# Reading a nanobody interface on a response regulator domain

Our target is a response regulatory domain-containing protein from Verrucomicrobiota, possibly just one domain of it. The site we are looking at spans helical surface and the neighbouring loops, and our binder is a nanobody.

The target: MKRKSHILAVDDEPIIGESIAFLLEAPHRKVVVASDGQQALALAAKEKFDIVITDHRMPRSGGLELVKKLRQRNYNGKIVILSAYLSPENIGTYEELAVDEVVGKPFDSTELRDIIADLEEEIDEAI

The starting nanobody: QVQLQESGGGLVQPGGSLRLSCAASGTMARISSLGWYRQAPGKERELVASIFPNGFTKYAESVEGRFTISRDNVKNTLYLQMNSLKPEDTAMYYCRDLLSDSWGQGTQVTVSS

Folding the sequences together gives this model.
Amino acid sequence: MKRKSHILAVDDEPIIGESIAFLLEAPHRKVVVASDGQQALALAAKEKFDIVITDHRMPRSGGLELVKKLRQRNYNGKIVILSAYLSPENIGTYEELAVDEVVGKPFDSTELRDIIADLEEEIDEAI
Amino acid sequence: QVQLQESGGGLVQPGGSLRLSCAASGTMARISSLGWYRQAPGKERELVASIFPNGFTKYAESVEGRFTISRDNVKNTLYLQMNSLKPEDTAMYYCRDLLSDSWGQGTQVTVSS
């Protein structure tokens, strides 16, 4: 039996977060949506997430700042970045922060689903 | 990859109706959520309607009860039925695959007496 997988999806456009939750819906998953980095940090303080999916570009405080704060708070789970464009500097910083996947926009919906499934397998194998 | 093309826009009088179509060329995943957006002159692009793979729909308050989003998985086409059109509905209308972040080029709707 698969253990329950807890996923946090962060996007400033609510319909996008809802669409990610719909794509990833499964009996072994709980998908929670946040509309910005502050809401994401508040949720992560209340619940342990296995995977965080965040957009790189968000108003006021982007995905990079969110990832920095998550790692500073000892979040040790998986991190996936969704981005249309990343500078070499941002790519390097995400690597230093141990980001697990960067997914370029536009992406195929099955691609995101497969990436999440692969990360879940990695989590299961580490136990 | 999804390539999207809208059609069906035009000039219509207030109270009239139009049906927009969004045809996919290439592969459109049945598991994707789809949406219609619009952009009026000098305004930001806004979500008008969305449809999930299970058929669940959402609408902006300004169009609820007047617009109906639907999809035909056999024809690989997204539709927007627009009834009781108002001058405020004048805009460029775009279809979007919400997860892949793919956009069509738009079709103009003009509601004028």

We number sequentially along each chain, without an antibody numbering scheme. Every structure and binding effect here is computed, and none is measured. Each variant carries one mutation and is compared with the parent sequence, meaning the best design so far.

## L99V

We begin with L99V, and the prediction is greatly enhanced binding. In the binder's CDR3, leucine rests against the target's S19, I20, L23 and S109. Valine keeps S19, I20 and L23 but trades S109 for F107, so a shorter hydrophobic side chain may sit more comfortably here. We carry L99V forward.

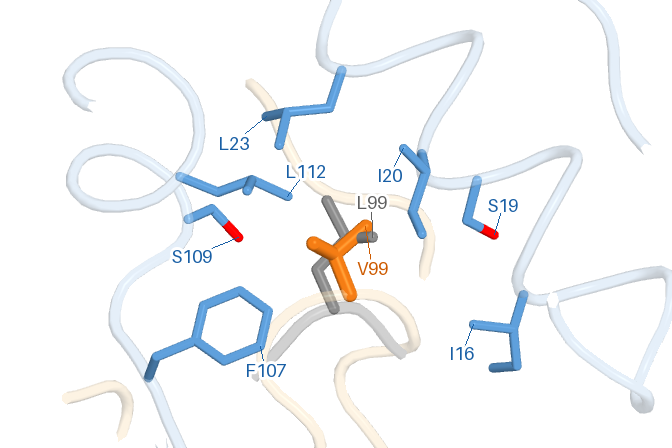
L99V near target I16, S19, I20, L23, F107, S109 and L112, with the old side chain gray, the new one orange and target residues blue. Each close-up shows one of several predicted models, with close polar atoms joined by dashes; some don't hold up in repeat predictions, and the text doesn't count them.

## R96E

With R96E, the binder is expected to grip far worse. This CDR3 arginine forms a salt bridge with target E13. Glutamate would put like charges face to face, which probably explains why no reliable bound arrangement emerges. R96 stays.

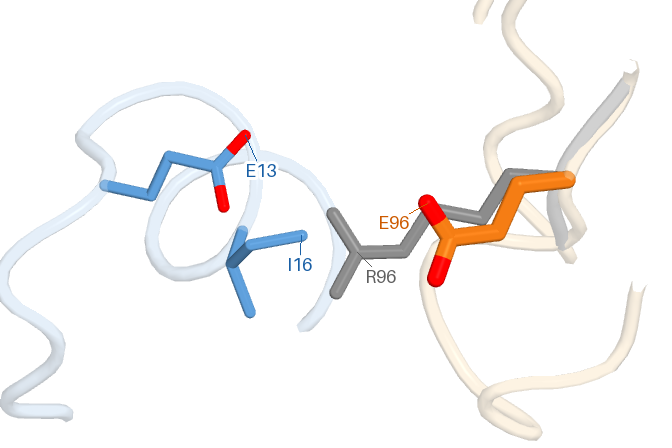
R96E, overlaid on the parent's pose, with target E13 and I16.

## S100D

Now S100D, where the modelled hold is much looser. The backbone of S100, in CDR3, hydrogen-bonds to the backbone of target F107. Aspartate touches target P106 and F107 but loses that bond, perhaps because its side chain keeps the backbones apart. We discard it.

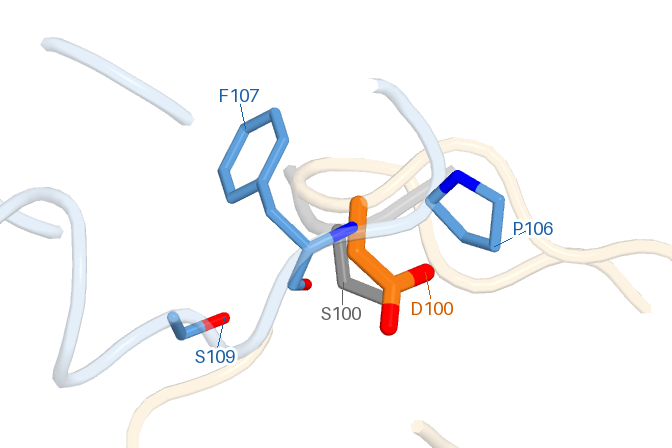
S100D with target P106, F107 and S109.

## S33L

S33L is likely to be very detrimental to binding. This CDR1 serine lies against target S19 and hydrogen-bonds to it. With leucine we get no dependable pose, which suggests too little room against the helix. The parent stands.

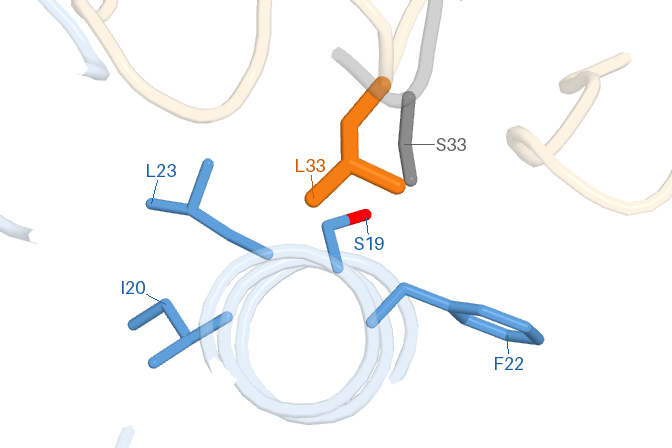
S33L, overlaid on the parent's pose, with target S19, I20, F22 and L23.

## S100I

For S100I, the predicted call is sharply reduced binding. Like aspartate, isoleucine meets target P106 and F107 and gives up the backbone hydrogen bond, although binder I31 gains contact with target S109. Charged and hydrophobic replacements behave alike, so bulk is the likelier problem. We drop this one too.

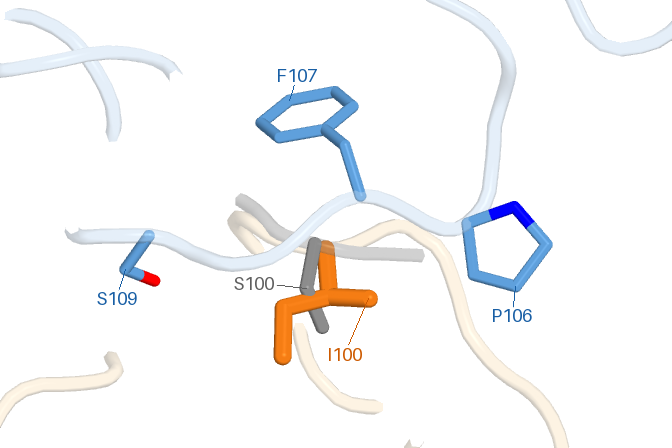
S100I with target P106, F107 and S109.

## S100G

With S100G, the binder is predicted to grip better. The backbone hydrogen bond to target F107 survives. Having no side chain, glycine may let the loop approach more easily or bend with less strain. S100G joins L99V in the parent sequence.

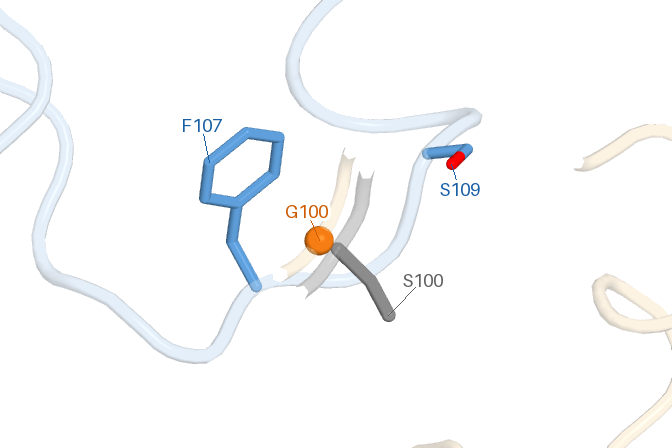
S100G with target F107 and S109.

## S33A

Next comes S33A, and the computed hold is tighter. Alanine gives up the hydrogen bond to target S19 but still nestles against it, while binder V99 exchanges target I20 for S109. Recalling leucine, we can infer that a small, snug side chain matters more here than the hydrogen bond. We keep S33A.

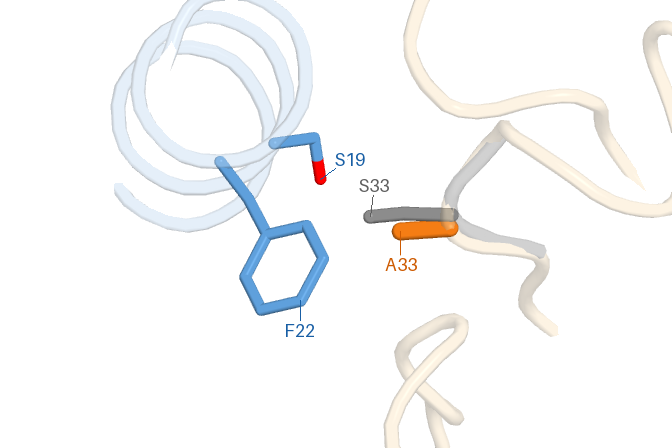
S33A with target S19 and F22.

## G100S

G100S is likely to harm binding severely. It restores the original serine, and both residues make the backbone bond to target F107, so the contacts do not explain the gap. The result does fit the idea that even a small side chain burdens this position. Glycine stays.

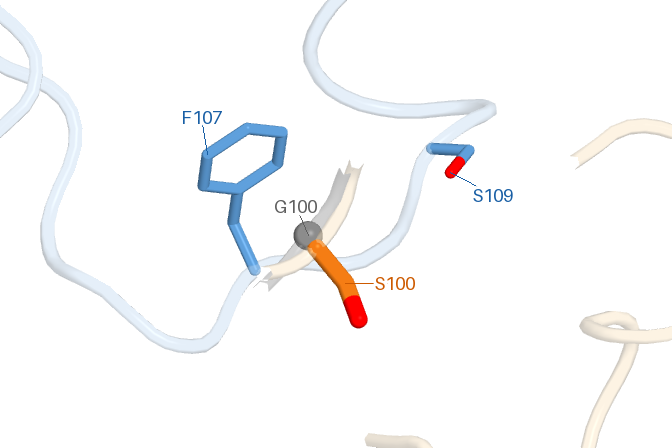
G100S with target F107 and S109.

## P53S

Turning to P53S, we see essentially no predicted change in binding. The CDR2 proline leans on target F22, which serine only grazes. Elsewhere, binder Q1, S32 and F52 pick up target F107, F22 and S19, respectively. Binder I31 lets go of target L23 and S109, and S32 loses its hydrogen bond to that same S109. These shifts may cancel out, and we retain proline.

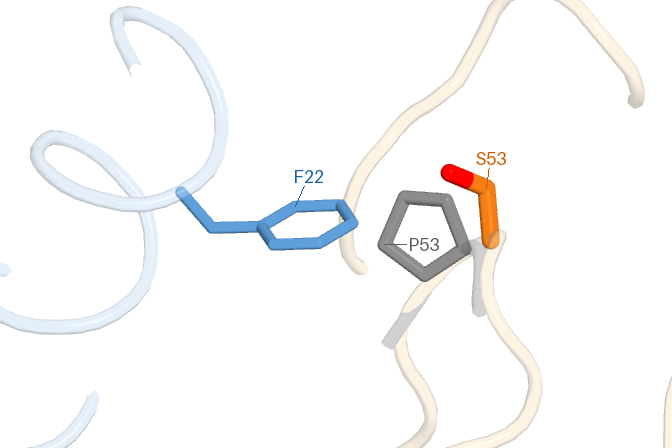
P53S with target F22.

## R30S

With R30S, the binder is expected to grip about the same. Neither residue at this CDR1 position makes lasting contact with the target, so the charge appears dispensable. The parent is unchanged.

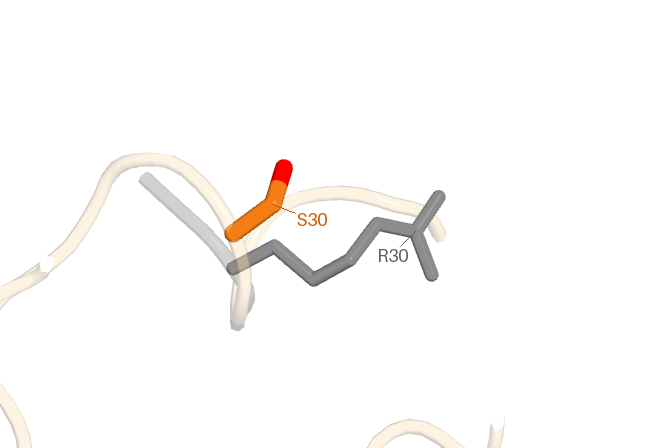
R30S, with no target residue close enough to draw.

## F56N

After F56N, the modelled hold is neither appreciably tighter nor looser. This CDR2 position has no stable contact with the target before or after. Binder F52 gains target S19 and binder Y37 loses its packing against target E13, with little apparent net effect. We keep F56.

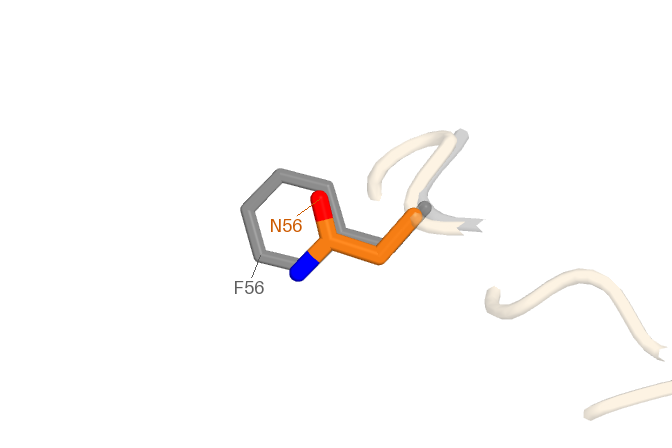
F56N, with no target residue close enough to draw.

## N54D

N54D is likely to be highly detrimental to binding. The CDR2 asparagine rests on target F22, and the aspartate variant finds no convincing pose. The shapes are nearly identical, so we suspect the charge, which would be poorly accommodated against an aromatic ring. Asparagine stays.

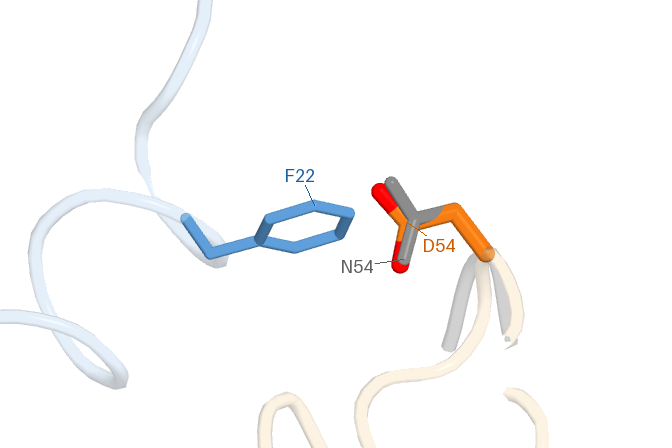
N54D, overlaid on the parent's pose, with target F22.

## L98V

For L98V, the prediction is greatly reduced binding. This CDR3 leucine covers target I15 and I16, and valine touches both, plus S19. Binder D97 gains a hydrogen bond to target S109, and binder V99 regains target I20. However, binder I31 loses target S109, and framework residue Y37 loses both its hydrogen bond and its packing with target E13. The shorter side chain may reseat the binder at the expense of more valuable contacts. We keep leucine.

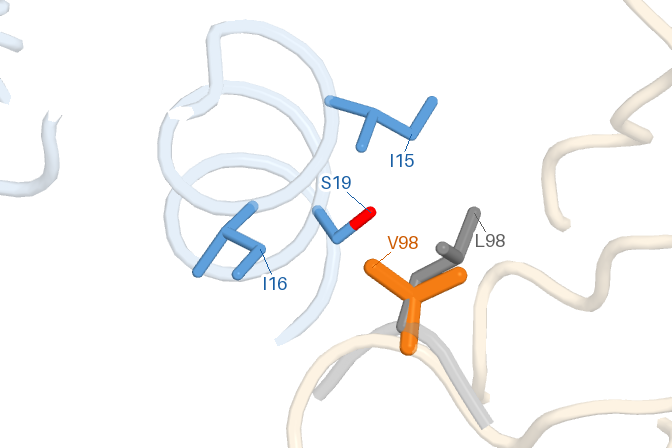
L98V with target I15, I16 and S19.

## S32R

With S32R, the predicted grip is far worse. In CDR1, a hydrogen bond to target S109 gives way to a salt bridge with target D108. Binder V99 gains target I20, but binder I31 leaves target L23 and S109, and Y37 loses its hydrogen bond to target E13. The new salt bridge apparently cannot pay for that disruption, so S32 remains.

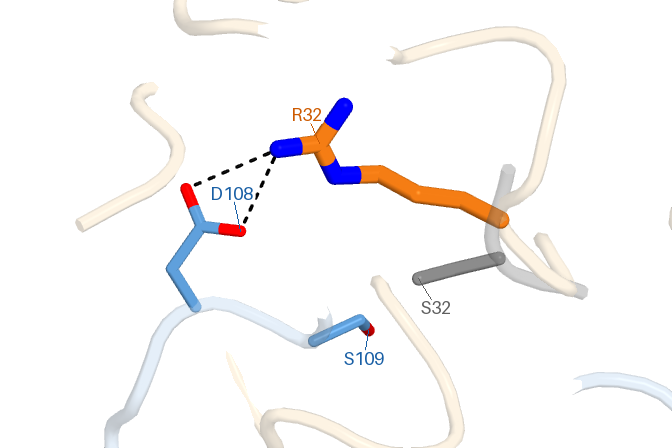
S32R with target D108 and S109.

## S50D

Take S50D, where the computed hold is much looser. The CDR2 serine sits against target I15, and aspartate leaves us without a trustworthy pose. Pressing a carboxylate onto a hydrophobic side chain probably costs too much in lost hydration. Serine stays.

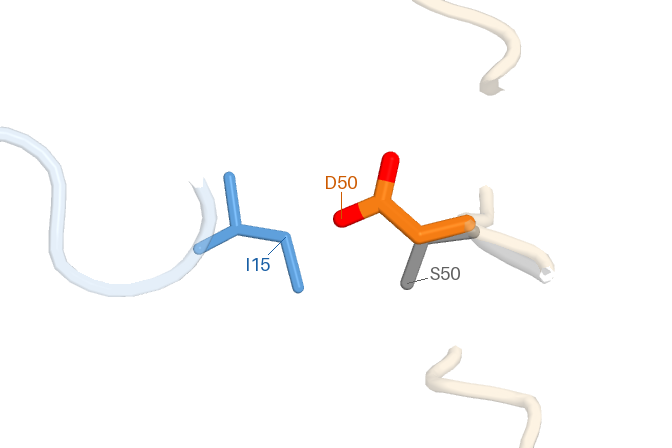
S50D, overlaid on the parent's pose, with target I15.

## K58G

K58G is likely to weaken binding greatly. Glycine removes the salt bridge from this CDR2 lysine to target E18, and the complex no longer settles into a reliable pose. The charge pair seems important, though glycine could also loosen the binder's backbone. We retain lysine.

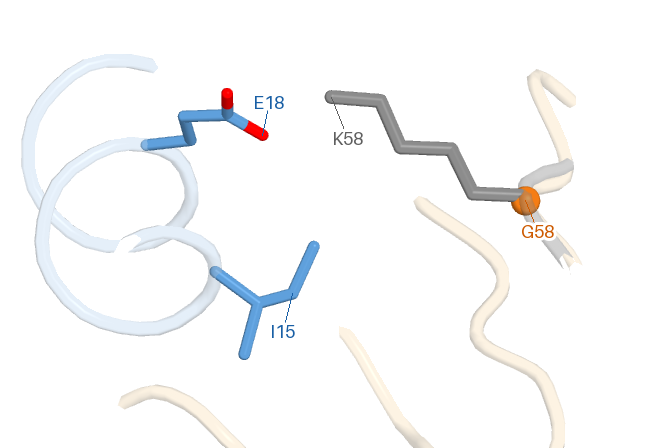
K58G, overlaid on the parent's pose, with target I15 and E18.

## L98K

For L98K, the predicted call is sharply reduced binding. Lysine would bring a charge to the patch that leucine covers, target I15 and I16, and no credible pose results. Together with valine, this suggests that the position needs both leucine's shape and its hydrophobicity. The parent stands.

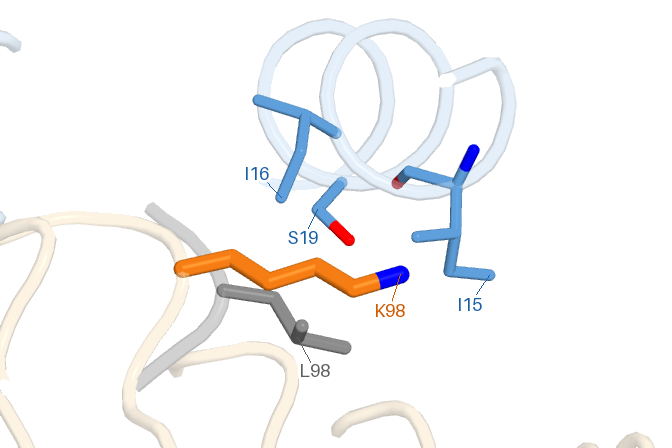
L98K, overlaid on the parent's pose, with target I15, I16 and S19.

## The resulting design

Our best design combines L99V, S100G and S33A. It is predicted to bind far better than the starting nanobody, and its interface is modelled with confidence.

Its sequence: QVQLQESGGGLVQPGGSLRLSCAASGTMARISALGWYRQAPGKERELVASIFPNGFTKYAESVEGRFTISRDNVKNTLYLQMNSLKPEDTAMYYCRDLVGDSWGQGTQVTVSS

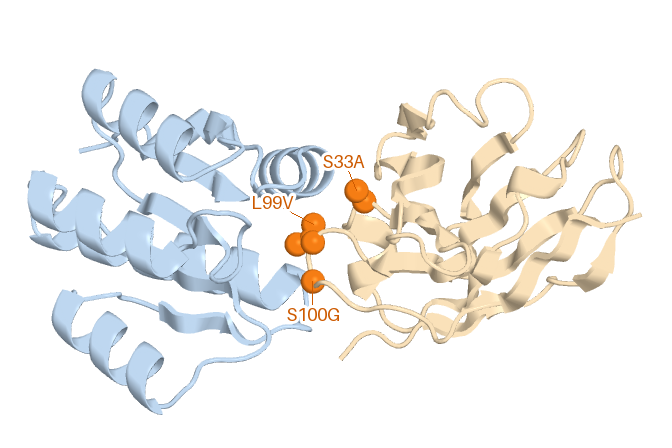
The whole final complex, with the target pale blue, the binder pale orange and side chains that differ from the start as orange spheres.

## What this target wants

The predictions favor close, uncharged packing along the target helix that runs through I15, I16, S19, F22 and L23. On the binder, that means leucine at 98, the more compact valine at 99, a small alanine at 33, and neutral residues at 50 and 54. Binder L47, F52 and I31 also cover this surface, though we have not varied them.

Around that core, the predictions favor positive side chains at binder positions 96 and 58, facing target E13 and E18, and keeping the hydrogen bonds from binder Y37 to target E13 and binder S32 to target S109. At binder position 100 they favor glycine, whose backbone pairs with target F107. Binder positions 30, 53 and 56 tolerate the substitutions tried.

They argue against bulk at binder positions 32, 33 and 100, against charge on the hydrophobic patches, and against new contacts gained at the expense of the established ones.